Scientist: The target is the FAD assembly factor SdhE from Dyella solisilvae, and the binder is an antibody Fv.

Target sequence: MEVLRTRLRALFKGVDSGDAQAIEERRTPVLQEILLWEFGDDFRQDAQFAPMVDALDKMLDANEGFREHFSLLVRKLTQK

Starting design: VH: QVKLQQSGAEFVKAGASVKLSCKTSGYDIKFFTMHWVKQSPGQGLEWIGEINNVKDTINYNQKFKGKATLTVDKSSSTAYMHLNSLTSEDSAVYYCTSQSLVGVSWGQGTTVTVSS VL: DIELTQSPLSLPVSLGDQASISCTSSQSLLDKKKVTFRHWYLQKPGQSPKLLIYTDSFRASGVPDRFSGSGSGTDFTLKISRVEAADLGIYFCSQYSEGSLTFGGGTKLEIK

Structure prediction before any mutation:
């Protein structure tokens, strides 16, 4: 968990990770880091990696509840 | 990897109460939703309720309102379920199961046996 | 309440057979203000359920590619292209919408 939080904080270096626009601008790399934490770093080479990132991205585009959950999660992971 | 370690088997009398625990490791409970699920012999899986630690909400299956109370201790990364007024119908295996944005983990289960 | 009708309840097979299990939901996942998921789990004897398929179609870590999932509307399906002994057990579907989690009744995959 702390490895994930460290990697996410690095994506927000120099910006406010509570800012909705900053989160939206970093959506893809944030989703990638969460997937790598869940499945392991070797998942980056798995054939499911890119399609799963794309599917999650589309779920966020289509679903306000998912976007709200994602934003709250990112804030909690990156802040103390 | 996320691991959920549940408390040991419970052998209790009808009318008593029990408090089950589910300790997380490999992650911090405050970033996940924790569910509790009942599995009776010869029956399927029944959802009891959830604590969503991302949105800070608690929801119960209406069937279990008044029977189960869910709590969390974020400092110890442990979820609890309190079951009151036990009857033989409460004898079951109880699971905690966590849901992250992209994954699901299950505890090993706690068997509760209620004697008359 | 959401109901999931899972079929079949018992699925006797020979090793190497193709297997198909389906779930039908009484309600759509169309509440765009709630986080929603449809998953598949395998429970082997004496064990807790384990995630097999995440959100209709994605295999969980360590799940072989002979498992596939798909979903459309209120229906979602799990397929096993070649059943192995390690695949035997009880399969459950689930449908989650914030504040409501429902499981299918289960399908016992067993040898003929």
């Amino acid at each position: 968990m702390e490895v994930l939080r460290t990697r996410l904080r690095a994506l927000f270096k120099g910006v406010d990770s509570g800012d909705a626009q900053a989160i939206e601008e970093r959506r893809t790399p944030v989703l990638q880091e969460i997937l790598l934490w869940e499945f392991g770093d070797d998942f980056r080479q798995d054939a499911q990696f890119a399609p799963m990132v794309d599917a999650l991205d589309k779920m966020l585009d289509a679903n306000e509840g998912f976007r709200e959950h994602f934003s709250l999660l990112v804030r909690k992971l990156t802040q103390k | 990897q996320v691991k959920l370690q549940q408390s040991g088997a419970e052998f209790v009398k009808a009318g008593a109460s029990v408090k089950l625990s589910c300790k997380t490791s490999g992650y911090d409970i405050k970033f996940f939703t924790m569910h509790w699920v009942k599995q009776s012999p010869g029956q399927g899986l029944e959802w009891i309720g959830e604590i969503n630690n991302v949105k800070d909400t608690i929801n119960y299956n209406q069937k279990f309102k008044g029977k189960a109370t869910l709590t969390v201790d974020k400092s110890s990364s442990t979820a609890y379920m309190h079951l009151n007024s036990l009857t033989s119908e409460d004898s079951a295996v109880y699971y905690c199961t966590s849901q992250s944005l992209v994954g699901v983990s299950w505890g090993q289960g706690t068997t509760v046996t209620v004697s008359s | 309440d959401i109901e999931l009708t899972q079929s079949p309840l018992s699925l006797p097979v020979s090793l190497g057979d193709q297997a198909s299990i389906s779930c039908t939901s009484s309600q759509s996942l169309l509440d765009k203000k709630k986080v929603t998921f449809r998953h598949w789990y395998l429970q082997k004897p004496g064990q807790s359920p384990k995630l097999l398929i995440y959100t209709d179609s994605f295999r969980a870590s360590g799940v072989p590619d002979r498992f596939s999932g798909s979903g459309s509307g209120t229906d979602f399906t799990l397929k096993i292209s070649r059943v192995e002994a390690a695949d035997l057990g009880i399969y459950f579907c689930s449908q989650y919408s914030e504040g409501s989690l429902t499981f299918g009744g289960g399908t016992k995959l067993e040898i003929k």

What is the site like?

Colleague: It is mostly helical, with nonpolar residues such as W37, F39, M52, M59, F66 and L73 among polar ones such as E38, N63 and H69. Target residues have no prefix, while H: and L: mark the binder's heavy and light chains, each numbered sequentially. All structures and effects here are computed, and real binding may differ.

Scientist: Suppose H:Y27E is introduced in CDR-H1. What happens to binding?

Colleague: It likely improves, and this mutant becomes the parent, the best design so far. Tyrosine rests against M1 and W37, whereas glutamate keeps only M1. Elsewhere, H:Q1 reaches W37 and H:N52 hydrogen-bonds to H69, while polar links to K76 disappear. The benefit may come from that rearrangement.

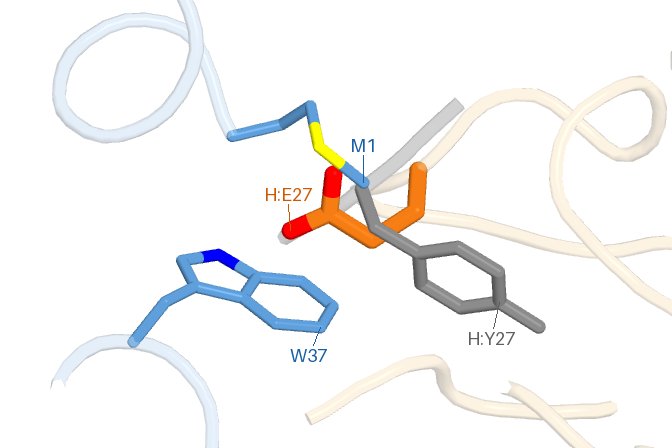
H:Y27E beside M1 and W37, with the old side chain gray, the new one orange and target residues blue. In every panel, a dashed line is a polar contact in that particular model; some don't hold up in repeat predictions, and the text doesn't count them.

Scientist: Is L:F37D, in CDR-L1, a gain-of-affinity mutation?

Colleague: No, predicted affinity falls sharply, and the mutant has no reliable pose. The phenylalanine lies against M59 and F66. Aspartate removes the ring and brings a charge to a greasy patch, where shedding water is probably costly.

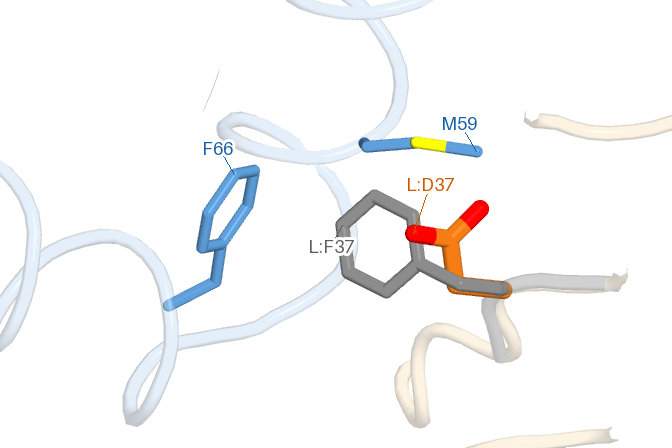
L:F37D overlaid on the parent's pose, with M59 and F66.

Scientist: Does L:K33N, in the same loop, reduce affinity?

Colleague: Yes, predicted affinity decreases. The parent has a backbone hydrogen bond to N63 here, but asparagine makes no lasting contact. Since that bond uses the backbone, the mutation may act by shifting the loop.

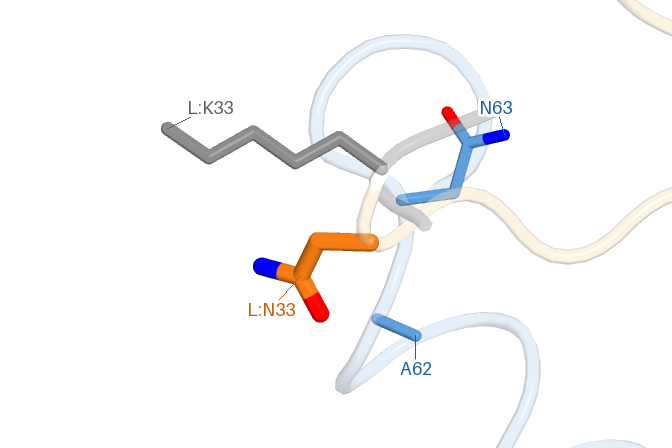
L:K33N near A62 and N63.

Scientist: What if L:E98Y goes into CDR-L3?

Colleague: Binding is expected to improve, so this is the new parent. Glutamate only grazes G65, while tyrosine settles against G65, F66 and H69. A broad ring plausibly suits the exposed glycine and its aromatic neighbors. L:V35 also gains contact with A62 and a backbone hydrogen bond to N63, though H:Q1 leaves W37.

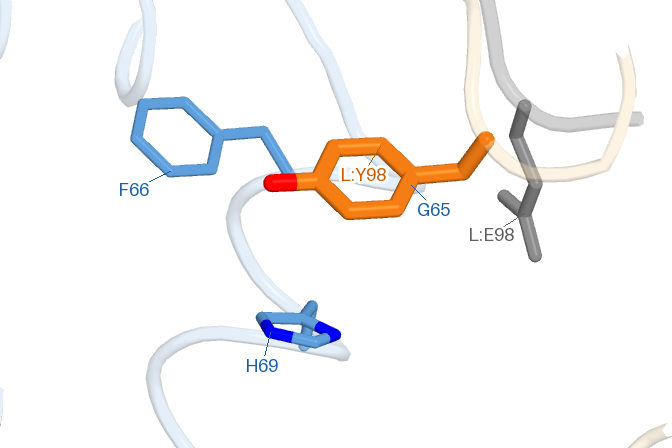
L:E98Y with G65, F66 and H69.

Scientist: Does H:V54I, in CDR-H2, raise affinity?

Colleague: No, predicted affinity is about unchanged, and the parent stays. Isoleucine keeps valine's contacts with H69, L72 and L73 and adds K76, but H:F31 loses L73. The extra carbon seems tolerated without a net benefit.

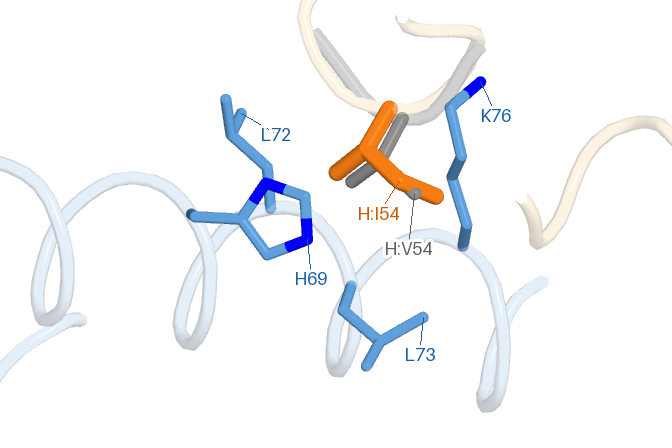
H:V54I among H69, L72, L73 and K76.

Scientist: Does H:K30E, in CDR-H1, lower affinity?

Colleague: Yes, it seems to in the prediction. Lysine sits near the positive R5, so reversing the charge might look helpful. But glutamate forms no salt bridge and merely brushes K76. H:F32 also loses W37, which may outweigh H:Q1's new hydrogen bonds to the backbone of W37 and E38.

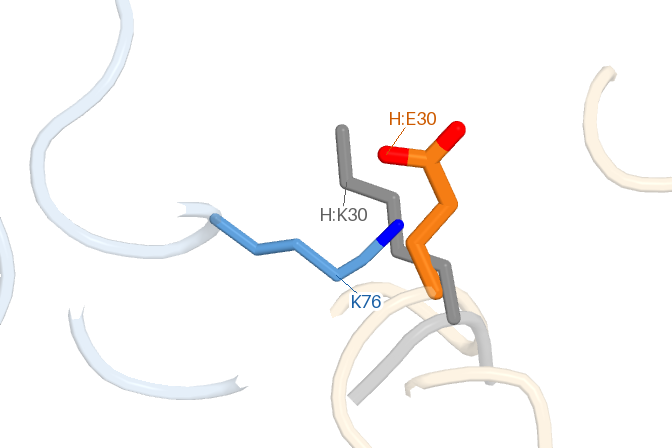
H:K30E near K76.

Scientist: Suppose the binder carries H:V54T. What then?

Colleague: Binding would probably be much weaker. Threonine touches H69, L72 and L73 just as valine does, so the contacts alone don't explain it. Given that isoleucine is tolerated, the likely problem is a polar hydroxyl against the leucines.

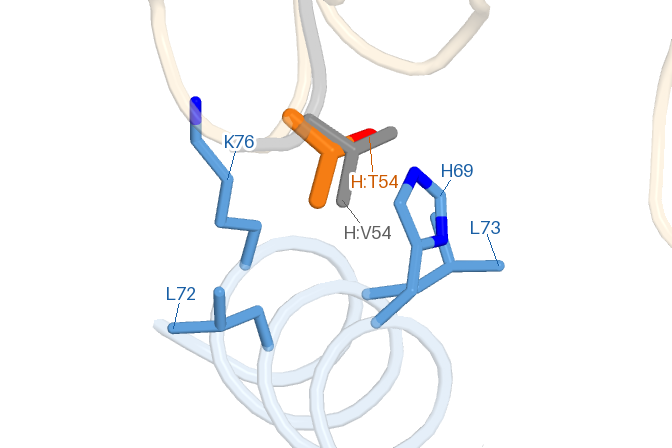
H:V54T with H69, L72, L73 and K76.

Scientist: Do H:L101F, L:T55S and L:Y98Q together increase affinity?

Colleague: No, predicted affinity drops steeply, with no dependable pose. In the parent, H:L101 in CDR-H3 nestles against I34, F66, F70 and L73 and makes a backbone hydrogen bond to E38. L:T55 in CDR-L2 just skims M59. Phenylalanine may crowd the leucine's space, and glutamine removes the ring beside F66, but the blame can't be divided.

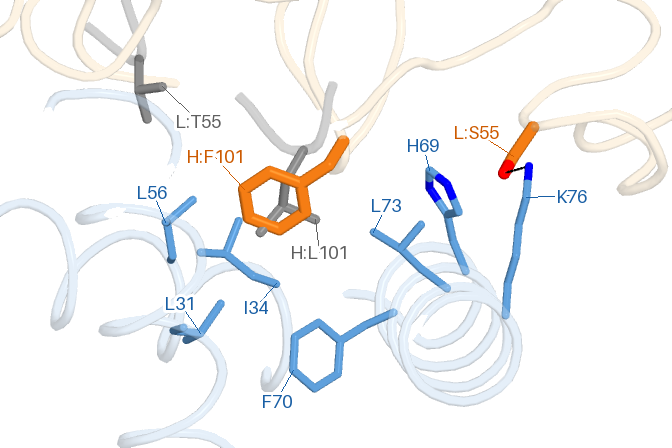
H:L101F and L:T55S, with target residues including I34, L56, F70 and L73.

Scientist: Does L:V35A, in CDR-L1, cost affinity?

Colleague: No, modelled affinity holds steady, and the parent is kept. Alanine loses valine's contact with A62 but retains M59 and the backbone hydrogen bond to N63. The branched side chain apparently contributes little.

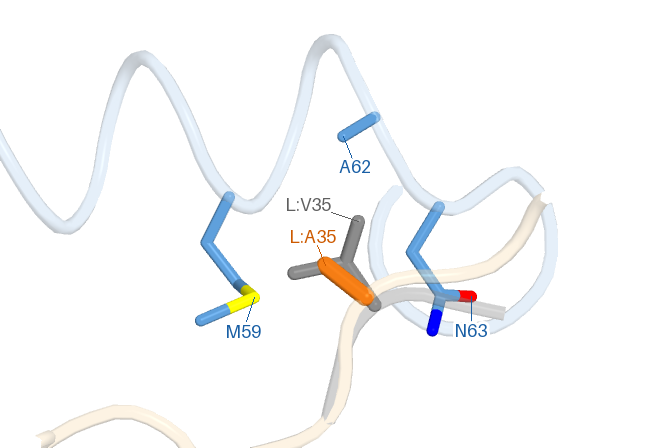
L:V35A beside M59, A62 and N63.

Scientist: What happens if H:K30E, H:F31I and H:G103I come in together?

Colleague: Binding likely improves, and all three pass into the new parent. In CDR-H3, H:I103 keeps glycine's backbone hydrogen bond to E38 and adds packing against E38 and F39. H:I31 retains M1 and L73, trading R5, K76 and L77 for W37. H:E30 lightly touches R5 and K76, and L:S97 gains a hydrogen bond to N63. Since H:K30E alone is unfavorable, the isoleucines may supply the gain, though neither is isolated.

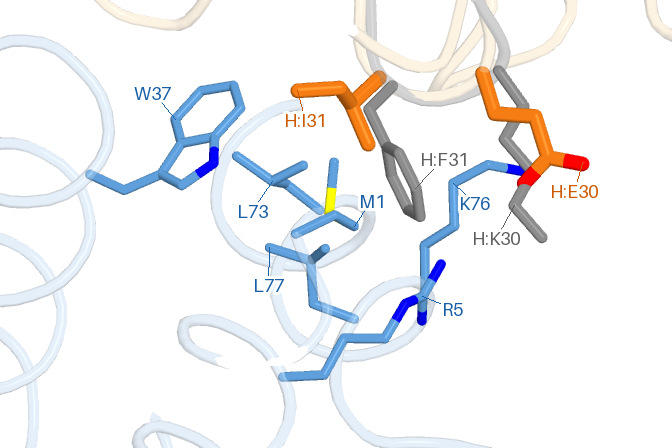
H:F31I and H:K30E with M1, R5, W37, L73, K76 and L77.

Scientist: Is the combination of H:E27G, L:K33E and L:Y54K a gain in affinity?

Colleague: No, it reduces predicted affinity. H:E27 now rests on W37, which glycine hardly reaches. L:K33's faint contact with A62 and N63 disappears. At framework position L:54, lysine keeps tyrosine's partners, F39 and M52, but brings a charge to them. Any of these could hurt, despite a new salt bridge from H:D28 to R5.

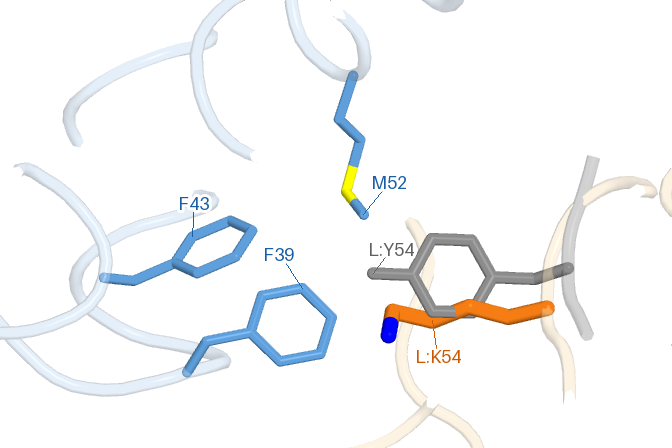
L:Y54K with F39, F43 and M52.

Scientist: Does H:T33Y, in CDR-H1, reduce affinity?

Colleague: Yes, a large decrease is predicted. Threonine scarcely meets H69, whereas tyrosine presses against it. Meanwhile H:N52 loses its hydrogen bond to H69, and H:K55 loses both H69 and the G65 backbone. The ring probably displaces CDR-H2, and new contacts from H:D28 and H:S100 don't compensate.

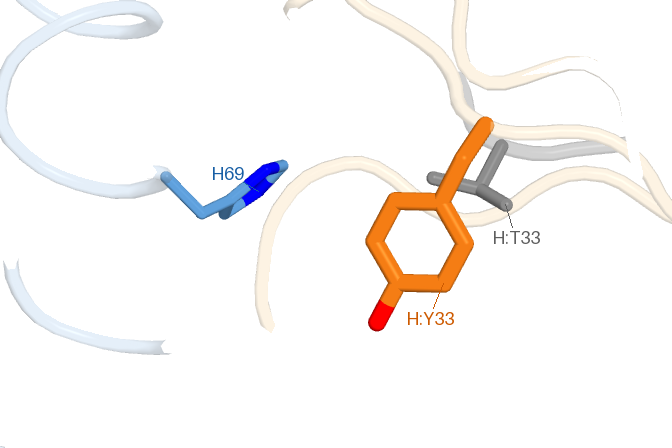
H:T33Y beside H69.

Scientist: Suppose H:E27T, H:I31R and L:S57P are combined. How does binding respond?

Colleague: It probably weakens greatly. Threonine keeps W37, and proline in CDR-L2 grazes Q48 as serine does. Arginine trades W37 for L77, placing a charge by M1 and L73. H:D56 gains a salt bridge to K76, but H:K55 loses G65 and E68. The arginine is a plausible culprit, though proline could also strain its loop.

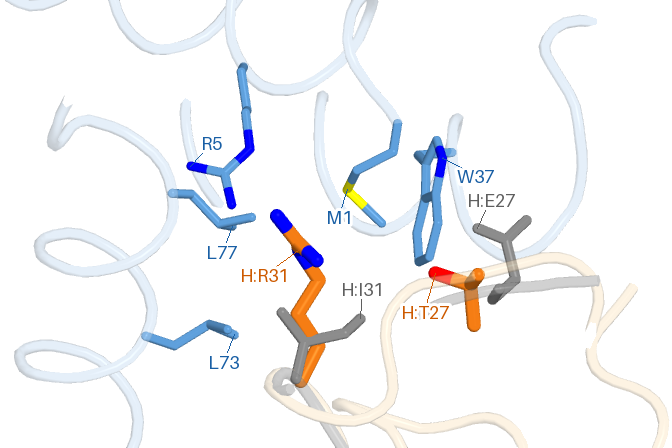
H:I31R and H:E27T with M1, R5, W37, L73 and L77.

Scientist: Is L:V35N a gain-of-affinity mutation?

Colleague: No, computed affinity is essentially level, so the parent stands. Asparagine still touches A62 and keeps the backbone hydrogen bond to N63, but loses M59 and the backbone pairing with A62. L:Y54 also leaves M52, and L:S97 leaves N63. This position seems to accept a polar group.

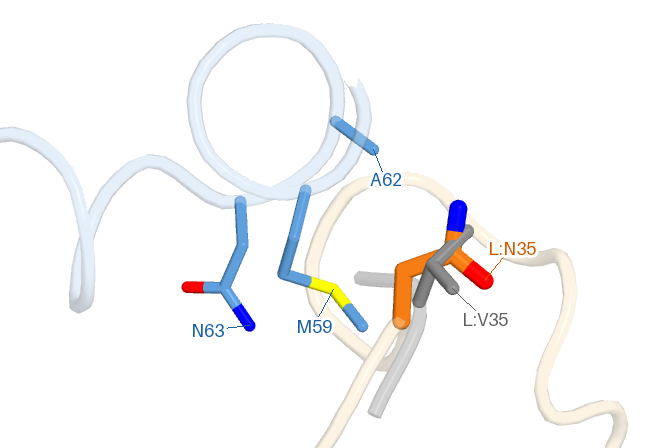
L:V35N near M59, A62 and N63.

Scientist: Does L:V35P lower affinity?

Colleague: No, predicted affinity stays about the same, and again the parent remains. Proline keeps M59, A62 and the bond to N63. Lacking an amide hydrogen, it gives up the backbone pairing with A62. That bond and the one from L:S97 to N63, also lost, appear dispensable.

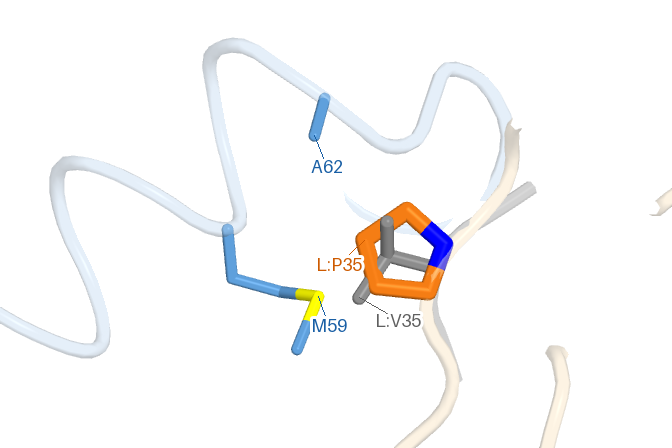
L:V35P with M59 and A62.

Scientist: What if H:E27Y, L:S57N and L:Y98H are introduced together?

Colleague: Binding is expected to weaken. The restored H:Y27 touches W37 as glutamate does, and L:N57, like serine, hardly meets Q48. L:H98 fails to hold tyrosine's contacts with G65, F66 and H69, while H:N52 loses H69 and L:V35 loses M59 and A62. H:D28 gains a salt bridge to R5. Undoing earlier gains at H:27 and L:98 could explain the result, though their shares are unknown.

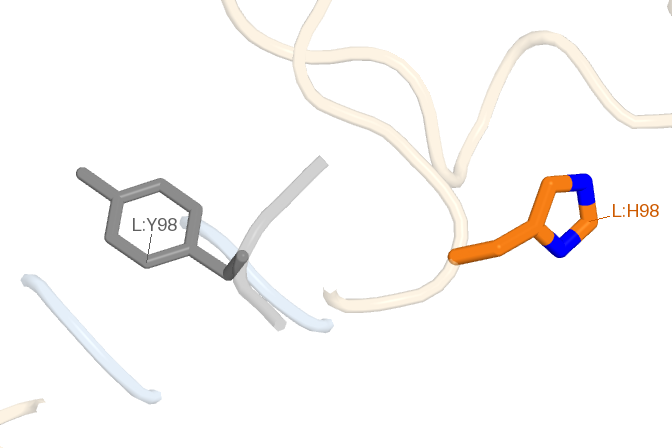
L:Y98H, with the parent overlaid on the mutant's pose.

Scientist: Which design comes out best overall?

Colleague: The one carrying H:Y27E, H:K30E, H:F31I, H:G103I and L:E98Y. It is predicted to bind far better than the start, with a confidently modelled interface.

Final design: VH: QVKLQQSGAEFVKAGASVKLSCKTSGEDIEIFTMHWVKQSPGQGLEWIGEINNVKDTINYNQKFKGKATLTVDKSSSTAYMHLNSLTSEDSAVYYCTSQSLVIVSWGQGTTVTVSS VL: DIELTQSPLSLPVSLGDQASISCTSSQSLLDKKKVTFRHWYLQKPGQSPKLLIYTDSFRASGVPDRFSGSGSGTDFTLKISRVEAADLGIYFCSQYSYGSLTFGGGTKLEIK

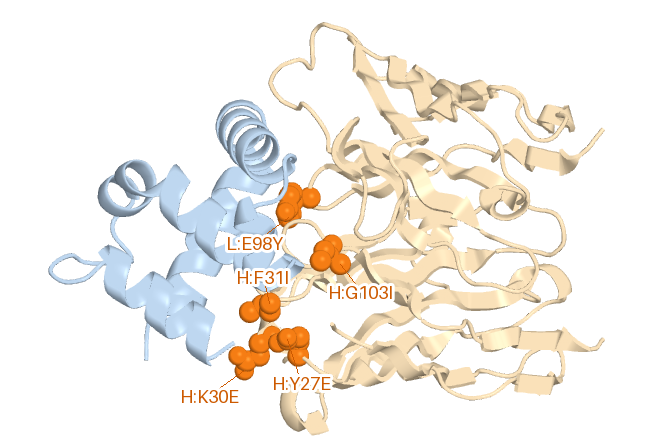
The final complex, with the target pale blue, the binder pale orange and side chains that differ from the start as orange spheres.

Scientist: So what does this target want from a binder?

Colleague: The predictions favor nonpolar coverage of its helices. The clearest preferences are phenylalanine over aspartate at L:37, against M59 and F66, tyrosine at L:98, against G65, F66 and H69, and valine or isoleucine at H:54, against L72 and L73.

In the best model, H:L101, H:V102 and H:I103 cover I34, F39, M52, L56 and F66 while making backbone hydrogen bonds to E38. H:I31 meets M1, W37 and L73, and L:Y54 and L:F58 flank M52, though none of these is varied alone. Glutamate is favored over tyrosine at H:27, and lysine over asparagine at L:33, while L:35 accepts varied small residues.

The predictions argue against charge at L:37, a hydroxyl at H:54, and bulk at H:33 that may disturb H:N52 and H:K55 around H69. They also give little reason to chase salt bridges to R5 or K76, which appear in several mutants expected to bind less well.